Scientist: The target is a Tat pathway signal protein from Brevundimonas: MTGGSGGGGGGARQTYIQIGTSTANFSRAGGRRGVLTVETGLDVADTDLHARALQSAPRLRAAYNTVITRVAAGLRGDSPPDVERLARELQAATDQALGRAGARFLLGTVMAF

The starting antibody Fv, numbered sequentially along each chain, is: VH: EVQLVESGGGVVQPGGSLRLSCAVSGFTVSDYFMHWVRQAPGKGLDWVSLINKDSGPTYYADSVKGRFTISRDSSKNSLYLQMNSLRTEDTALYYCAKQPPHDGSLQAAALDIWGQGTMVTVSS VL: DIQMTQSPSSLSASVGDRVTITCRASQSIVKFLNWYQQKPGKAPKLLIYVADRLQSGVPSRFSGSGSGTDFTLTISSLQPEDFATYYCQQHYSGPYTFGPGTKVDIK

Structure prediction before any mutation:
Amino acid sequence: MTGGSGGGGGGARQTYIQIGTSTANFSRAGGRRGVLTVETGLDVADTDLHARALQSAPRLRAAYNTVITRVAAGLRGDSPPDVERLARELQAATDQALGRAGARFLLGTVMAF
Amino acid sequence: EVQLVESGGGVVQPGGSLRLSCAVSGFTVSDYFMHWVRQAPGKGLDWVSLINKDSGPTYYADSVKGRFTISRDSSKNSLYLQMNSLRTEDTALYYCAKQPPHDGSLQAAALDIWGQGTMVTVSS
Amino acid sequence: DIQMTQSPSSLSASVGDRVTITCRASQSIVKFLNWYQQKPGKAPKLLIYVADRLQSGVPSRFSGSGSGTDFTLTISSLQPEDFATYYCQQHYSGPYTFGPGTKVDIK
């Protein structure tokens, strides 16, 4: 089960689902350890797909961890992550995990130290 | 209503230690990314540290790694910065600041609420 | 680390003037740039996030633009209360570095 943190709204259904934060290690210039941290969530307007996404949260997190680990492995030196590519790949992983389009992947905080 | 109040600053010799506190009211400290930012007298802003909202990792600027530790105590609704092995270049006004919640946008904003700061002076 | 620079370091302008401040990042930060206003003796105040989105409660005379490495904060008609130092900050990759600041004095 995922819980969203947001302001209380009367009468309107929450369409946002917070999937969670994923981390992966990478190597910085000089061999220092870096950590890529990515906050992930979905906006799903369709009620049936929204329910499927909630039920699929563990599978979505696993798929996101795979993408984020791959992106972290490709990081070199002091270059920041390609946030636009990351968002596209995470959207693709969302569609594949849910078996259709319609859940909009939303990238939150991205940290690479 | 929403307020961040820093305390614990003071004058200390190089090599000394101080613990800064940030008392939070108007929101629950563990629900948000929380930051420390410092400003040396007459200088610009210098990011120091942050703590993740989910009991998770902490992050530090290279200049303070290994010497500073950010933490929070949810029961006291407070954020802390333990500063060890202080150097003269750590002299600054230290602010705590809140990052707004992730609201489904690509970038949820940076630091929307700041305290007024607590002064740390490191001199011999 | 991503270095941020600002131009000019200071300026003086009259009430009603259009003021433009620039910020440059040492590498692309896409649009992950914030602008803050700091008045003497006060904590910074968030003005703009994601390069061009106005924070709630900030007057509409403030606007931001840019992407990649070059960013601009504009005050369309300077007011006496806009005397302050303005900082950009990248929020693309940690450490989240600030620019050195631009001081705006009112003539």
């Amino acid at each position: 089960m995922t819980g969203g943190s947001g302001g209380g709204g009367g009468g309107a259904r929450q369409t946002y689902i917070q999937i969670g934060t994923s981390t992966a290690n990478f190597s910085r210039a000089g061999g220092r350890r870096g950590v890529l941290t990515v906050e992930t969530g979905l906006d799903v307007a369709d009620t049936d797909l929204h329910a499927r996404a909630l039920q699929s949260a563990p599978r979505l997190r696993a798929a996101y961890n795979t993408v984020i680990t791959r992106v972290a492995a490709g990081l070199r030196g002091d270059s920041p992550p390609d946030v636009e590519r990351l968002a596209r790949e995470l959207q693709a992983a969302t569609d594949q995990a849910l078996g259709r389009a319609g859940a909009r992947f939303l990238l939150g905080t991205v940290m690479a130290f | 209503e929403v307020q961040l109040v820093e305390s614990g600053g003071g004058v200390v010799q190089p090599g000394g230690s101080l613990r800064l506190s940030c008392a939070v009211s108007g929101f629950t400290v563990s629900d948000y990314f929380m930051h420390w930012v410092r400003q040396a007298p007459g200088k610009g802003l210098d990011w120091v540290s942050l703590i993740n909202k989910d009991s998770g990792p902490t992050y530090y600027a290279d200049s303070v790694k290994g010497r500073f530790t950010i933490s929070r105590d949810s029961s006291k609704n407070s954020l802390y910065l333990q500063m060890n092995s202080l150097r003269t270049e750590d002299t600054a006004l230290y602010y705590c600041a809140k990052q707004p919640p992730h609201d489904g946008s690509l970038q949820a904003a940076a630091l929307d609420i700041w305290g007024q700061g607590t002064m740390v002076t490191v001199s011999s | 680390d991503i270095q941020m620079t600002q131009s000019p370091s200071s300026l003086s302008a009259s009430v009603g003037d259009r003021v433009t401040i620039t910020c440059r990042a040492s590498q692309s930060i896409v649009k992950f740039l914030n602008w803050y206003q700091q008045k003497p003796g006060k904590a910074p105040k968030l003005l703009i996030y994601v390069a061009d989105r106005l924070q709630s409660g900030v007057p509409s005379r403030f606007s931001g633009s840019g992407s990649g490495t070059d960013f601009t904060l504009t005050i369309s008609s300077l007011q006496p209360e806009d005397f302050a130092t303005y900082y950009c900050q990248q929020h693309y990759s940690g450490p989240y570095t600030f620019g050195p600041g631009t001081k705006v004095d009112i003539k």

Colleague: Every structure and binding effect here is a computed prediction rather than a measurement.

Scientist: Do VH p.Tyr59Leu and p.Gln99Asp weaken or strengthen binding?

Colleague: They are predicted to weaken it. In the parent, VH Tyr59 hydrogen-bonds to target Thr37 and rests against Phe113, while VH Gln99 hydrogen-bonds to target Thr109. Leucine cannot hydrogen-bond through its side chain and aspartate is shorter and charged, but no reliable pose shows which matters.

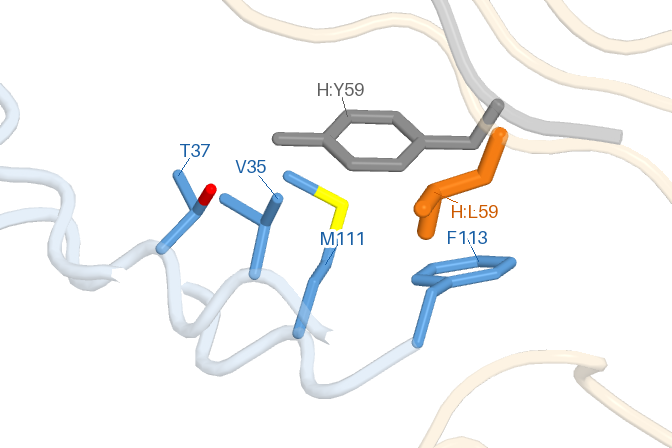
VH p.Tyr59Leu overlaid on the parent pose near target Thr37 and Phe113, with the old side chain gray, the new orange and target residues blue. Throughout, dashed lines are the polar contacts of just the one model drawn; the description keeps to bonds found in a majority of the models.

Scientist: With VH p.Leu50Asn and p.Tyr59Thr, would the complex be more or less stable?

Colleague: Less stable, as modelled, with no dependable pose. VH Leu50 and Tyr59 cover target Met111 and Phe113, respectively. Small polar replacements probably suit that greasy patch poorly.

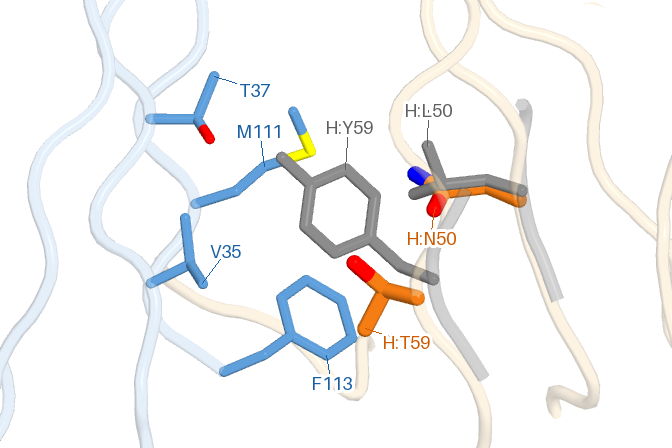
VH p.Leu50Asn and p.Tyr59Thr overlaid on the parent pose near target Met111 and Phe113.

Scientist: Would a variant with VH p.Tyr59Leu and VL p.Ser93Leu lose its grip?

Colleague: No, its predicted grip tightens greatly, and it becomes the parent. In CDR-L3, Ser93 only grazes the target, whereas leucine nestles against target Arg28, Asp78, Ala112 and Phe113, plausibly filling spare space. VH Leu59 gives up the hydrogen bond but meets target Val35 and Phe113. The pose shifts: VH Asp54 gains a hydrogen bond to target Thr21, and VH His102 leaves target Tyr16 and Glu39. Neither substitution is tested alone.

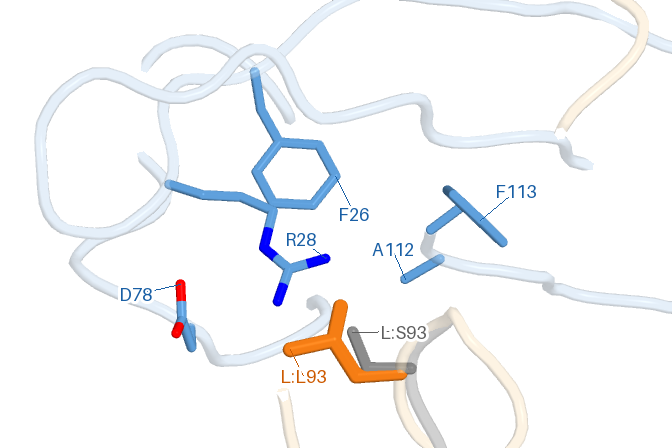
VL p.Ser93Leu near target Arg28, Asp78, Ala112 and Phe113, with the old binder overlaid on the new pose.

Scientist: What do VH p.Phe33Tyr, VH p.Asp103Thr and VL p.Tyr96Gln do to binding?

Colleague: They weaken predicted binding sharply, leaving the pose uncertain. VH Phe33 lies against target Thr37, Glu39, Thr109 and Met111, where an added hydroxyl may not fit. VL Tyr96 covers target Met111 and Phe113 and hydrogen-bonds to the Ala112 backbone, and glutamine lacks its ring. VH Asp103 is peripheral.

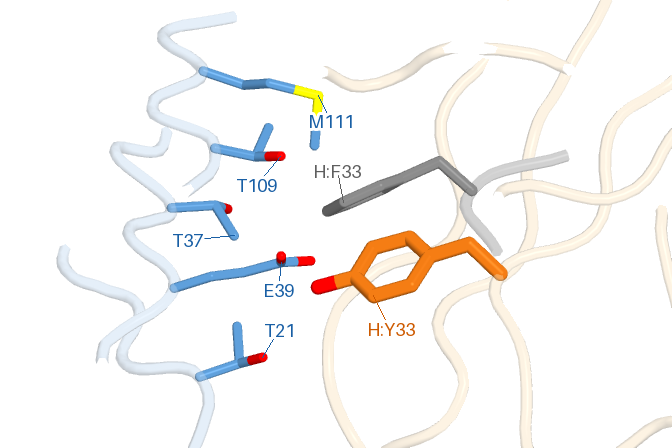
VH p.Phe33Tyr near target Thr37, Glu39, Thr109 and Met111.

Scientist: How stable is the complex with VH p.Pro101Glu, VH p.Leu106Ile and VL p.Leu93Ile?

Colleague: Much less stable, by prediction, and without a trustworthy pose. VH Pro101 has no steady contact but may shape CDR-H3. VH Leu106 touches target Val83 and Leu107, and VL Leu93 sits by target Phe113. Isoleucine branches nearer the backbone, which could disturb either fit.

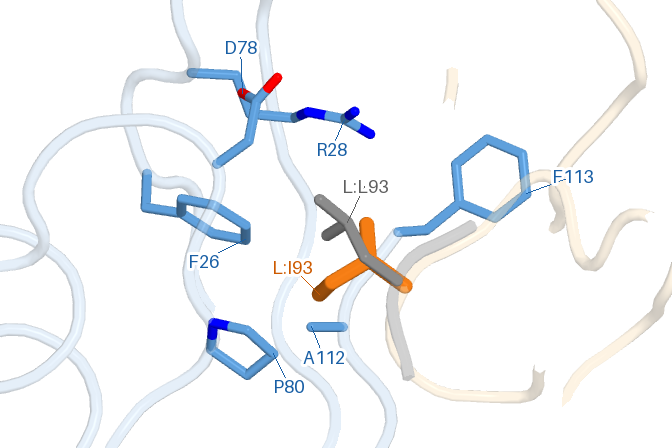
VL p.Leu93Ile overlaid on the parent pose near target Arg28, Asp78 and Phe113.

Scientist: Would VH p.Asn52Phe with VL p.Tyr96Glu loosen the grip?

Colleague: Yes, the modelled grip loosens greatly, and no clear pose emerges. VH Asn52 just brushes target Thr21, Thr23 and Thr37, so a ring might crowd them. At VL 96, a charge replaces the ring covering hydrophobic target Met111 and Phe113, a likely mismatch.

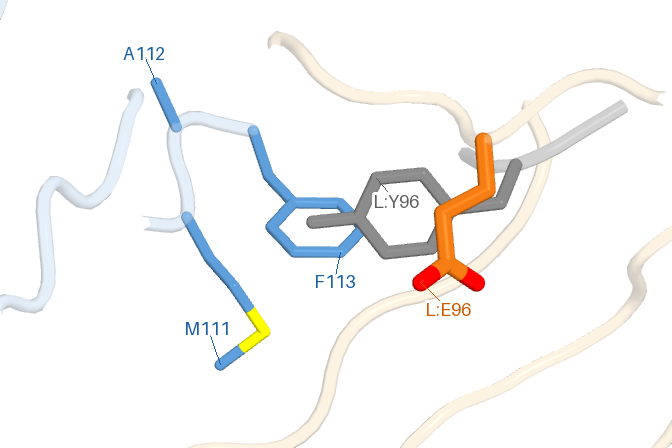
VL p.Tyr96Glu near target Met111, Ala112 and Phe113.

Scientist: Do VH p.Leu106Phe and VL p.Leu93Phe strengthen or weaken binding?

Colleague: They are predicted to weaken it greatly. VH Phe106 keeps leucine's partners, target Val83 and Leu107. VL Phe93, however, trades target Arg28 and Phe113 for Phe26, Pro80 and Pro81. The pose shifts, and VH Trp47 also loses target Phe113. The ring at VL 93 may be too bulky for leucine's niche.

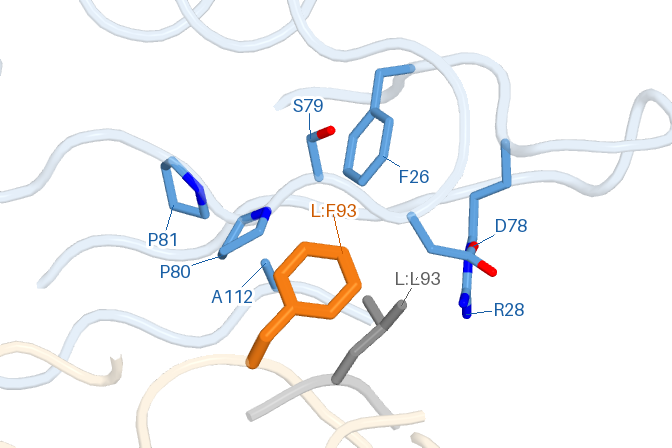
VL p.Leu93Phe near target Phe26, Arg28, Asp78, Pro80 and Pro81.

Scientist: If VL p.Tyr92Lys and p.Gly94Pro went in, would stability rise or fall?

Colleague: Predicted stability falls steeply, with the pose unresolved. VL Tyr92 leans on target Pro80, and the VL Gly94 backbone hydrogen-bonds to target Arg28 and the Ala112 backbone. Lysine lacks the flat ring, while proline restricts the backbone and removes its amide hydrogen. Either could hurt.

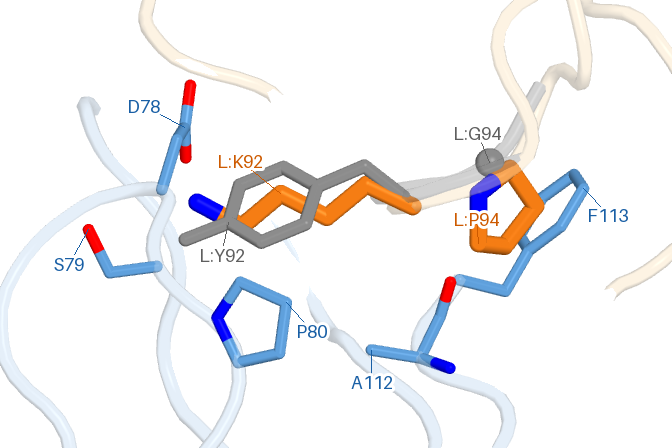
VL p.Tyr92Lys and p.Gly94Pro overlaid on the parent pose near target Pro80 and Ala112.

Scientist: Does the grip slip with VH p.Gly56Gln and p.Pro57Ile?

Colleague: Yes, it is expected to loosen. In CDR-H2, Gly56 skims target Thr23, and glutamine finds no steady partner. VH Ile57 keeps proline's contact with target Thr23 and adds Phe113. But VH Asp54 loses its hydrogen bond to target Thr21, and VH Phe33 loses target Thr37, suggesting that glycine and proline help shape this loop.

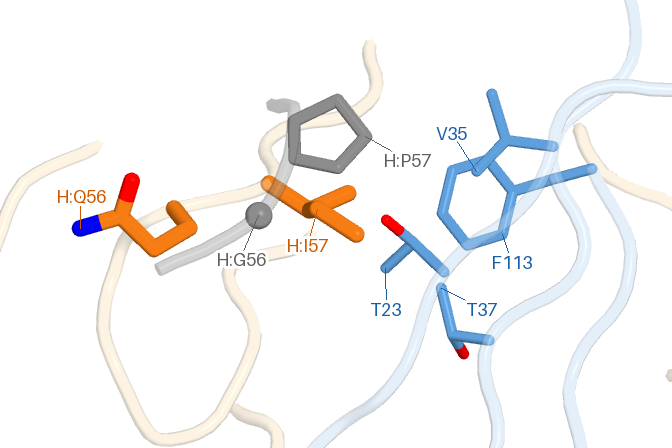
VH p.Gly56Gln and p.Pro57Ile near target Thr23, Thr37 and Phe113.

Scientist: Is binding weaker or stronger with VL p.Leu93Ile and p.Gly94Met?

Colleague: Far weaker, in the prediction, with no convincing pose. These neighbors both contact target Arg28 and Ala112 in the parent. Isoleucine alters the packing shape, and methionine adds bulk where the backbone approaches closely, so both are suspects.

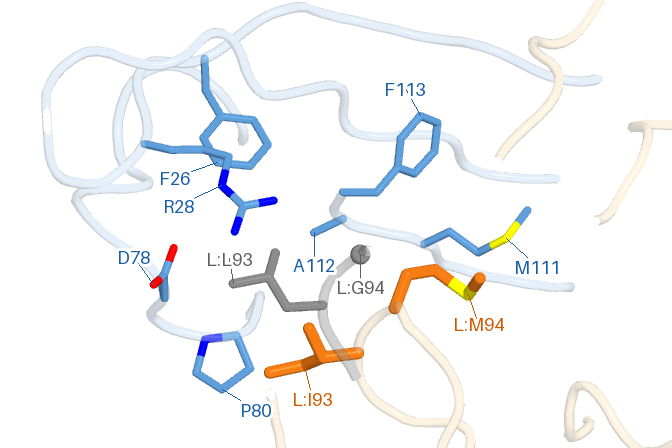
VL p.Leu93Ile and p.Gly94Met near target Arg28, Ala112 and Phe113.

Scientist: Would VH p.Asn52Val, p.His102Tyr and p.Leu106Phe make the complex more or less stable?

Colleague: More stable, as computed, and all carry forward. In CDR-H3, His102 contacts target Gly108 and Thr109. The longer tyrosine spreads across target Tyr16, Gln18, Glu39, Thr40, Gly41 and Gly108, hydrogen-bonding to the Gly41 and Leu106 backbones. VH Phe106 keeps target Val83, adds Val110 and pairs backbones with Leu107, while VH Val52 touches only lightly. Tyrosine's reach may drive the gain, though it isn't isolated. Tolerance of VH Phe106 here also points toward VL Phe93 as the earlier problem.

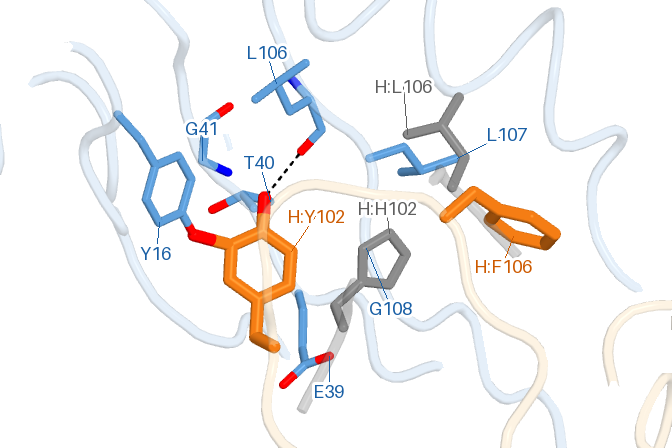
VH p.His102Tyr and p.Leu106Phe near target Tyr16, Glu39, Gly41 and Leu107, with the old binder overlaid on the new pose.

Scientist: Would the variant with VH p.Tyr102Gln and VL p.His91Ile lose grip?

Colleague: No, its predicted grip tightens, making it the parent. VH Gln102 gives up tyrosine's backbone partners but stays against target Tyr16, Gln18 and Glu39. It hydrogen-bonds to target Tyr16 and the Thr40 backbone, and through its own backbone to target Gln18. A flexible amide seems suited to this polar patch. VL 91 has no steady contact before or after, so any contribution is probably indirect.

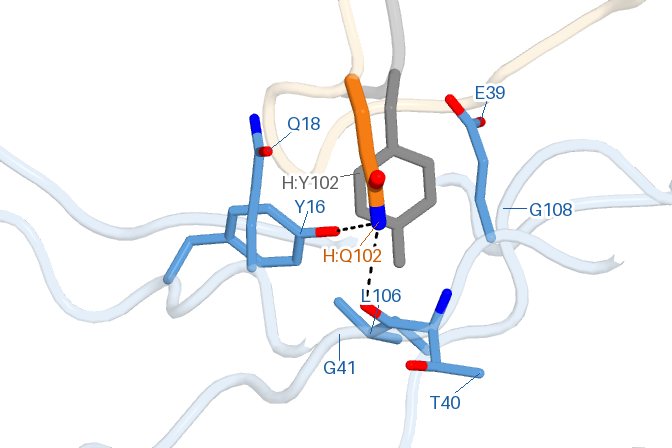
VH p.Tyr102Gln near target Tyr16, Gln18, Glu39 and Thr40.

Scientist: Do VH p.Thr58Asn, VL p.Phe32Ile and VL p.Tyr92Asn weaken or strengthen binding?

Colleague: Modelled binding weakens greatly. VH 58 and VL 32 lack steady contacts either way, and VL Asn92 still touches target Pro80. Elsewhere, VH Gln102 loses its packing against target Gln18 and its bond to the Thr40 backbone. The lost rings may support the loops, but the local contacts don't explain so large a drop.

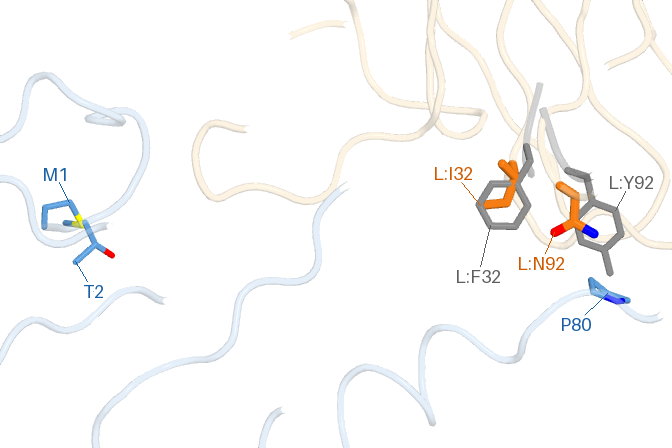
VL p.Phe32Ile and p.Tyr92Asn with target Met1, Thr2 and Pro80.

Scientist: What happens to stability with VH p.Val52Trp, VH p.Gln102His and VL p.Gly94Pro?

Colleague: It is predicted to drop sharply, and the pose is unreliable. Tryptophan may crowd target Thr37, which VH Val52 now rests against. Histidine may not reproduce the hydrogen bonds of VH Gln102, and proline again threatens those of the VL Gly94 backbone.

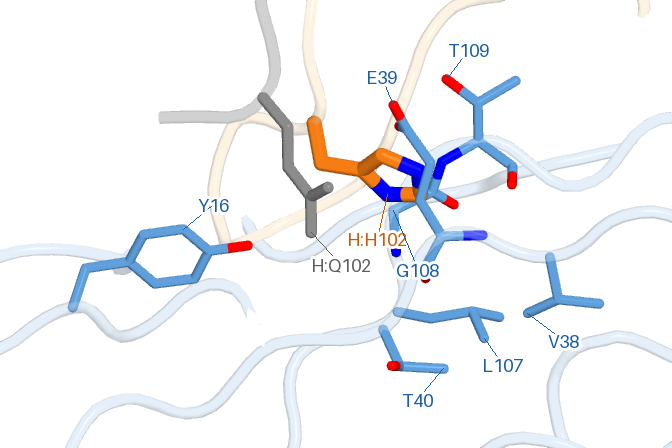
VH p.Gln102His overlaid on the parent pose near target Tyr16, Glu39 and Thr40.

Scientist: Would VH p.Asp103Leu and VL p.Gly94Arg cost any grip?

Colleague: Yes, the computed grip loosens. VH Asp103 grazes target Tyr16, and leucine has no steady contact. The binder adopts another pose, where VL Arg94 abandons target Arg28 and Ala112 for a salt bridge with Glu39 and a hydrogen bond to Tyr16. Arginine probably cannot fit glycine's place, and its new contacts apparently don't compensate.

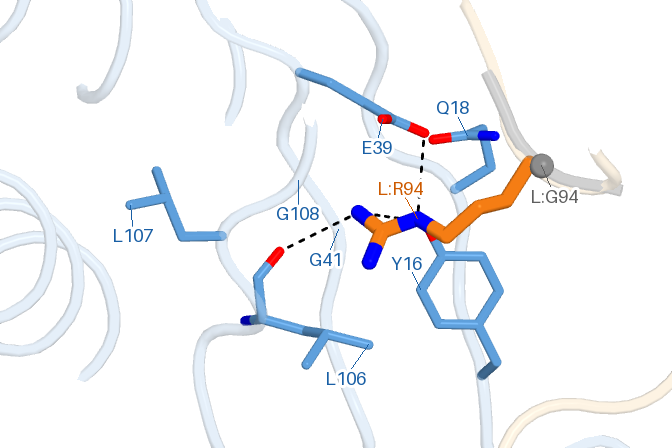
VL p.Gly94Arg near target Tyr16, Gln18 and Glu39, with the old binder overlaid on the new pose.

Scientist: Do VH p.Leu50Arg, p.Asp54Ser and p.Phe106Glu strengthen or weaken binding?

Colleague: They weaken predicted binding greatly, in a different pose. VH 50 swaps packing against target Phe113 for a salt bridge with Glu39. VH 54 loses its faint touch on target Thr21. VH 106, without steady contact in this parent, now puts glutamate against target Phe113. Charges seem poor replacements for hydrophobic cover there.

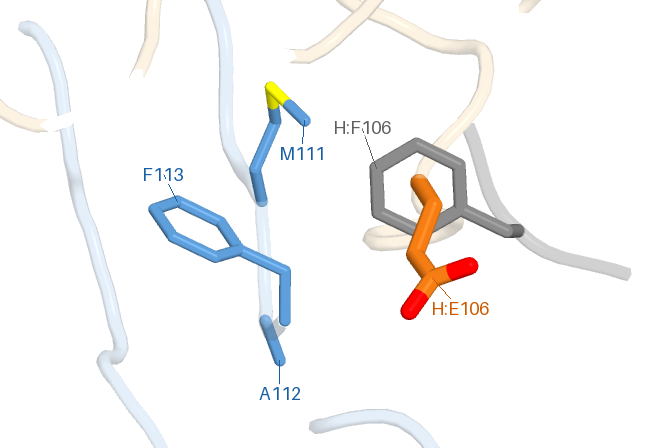
VH p.Phe106Glu near target Met111, Ala112 and Phe113, with the old binder overlaid on the new pose.

Scientist: Which design comes out best?

Colleague: The one from round twelve, predicted to bind far better than the start, with a confidently modelled interface. It carries VH p.Asn52Val, p.Tyr59Leu, p.His102Gln and p.Leu106Phe, plus VL p.His91Ile and p.Ser93Leu: VH: EVQLVESGGGVVQPGGSLRLSCAVSGFTVSDYFMHWVRQAPGKGLDWVSLIVKDSGPTLYADSVKGRFTISRDSSKNSLYLQMNSLRTEDTALYYCAKQPPQDGSFQAAALDIWGQGTMVTVSS VL: DIQMTQSPSSLSASVGDRVTITCRASQSIVKFLNWYQQKPGKAPKLLIYVADRLQSGVPSRFSGSGSGTDFTLTISSLQPEDFATYYCQQIYLGPYTFGPGTKVDIK

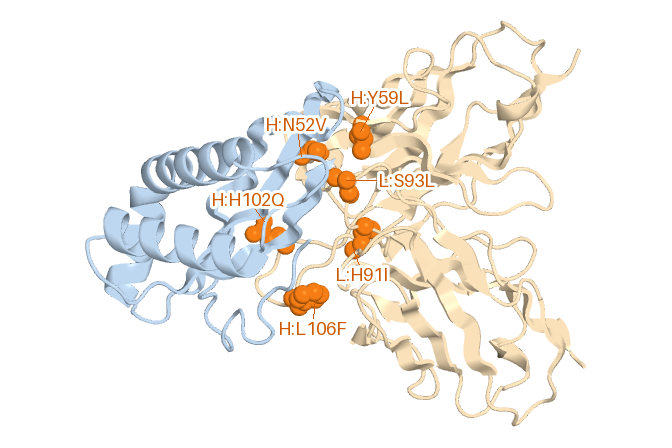
The whole final complex, with the target pale blue, the binder pale orange and side chains that differ from the start as orange spheres.

Scientist: What does this target want from a binder?

Colleague: The predictions favor hydrophobic cover over target Met111 and Phe113, supplied by VH Phe33, Leu50 and Leu59 and VL Tyr96. In CDR-L3, they favor a ring at 92 against target Pro80, leucine at 93, and glycine at 94 for backbone bonds to target Arg28 and Ala112. The polar patch around target Tyr16, Gln18 and Glu39 suits hydrogen bonding from VH Gln102 and a salt bridge from VH Lys53.

Though the substitutions all come in groups, the predictions argue against charges on the hydrophobic patch, large rings at VH 52, isoleucine or phenylalanine at VL 93, and replacing VL Gly94 or the VH Gly56 and Pro57 pair.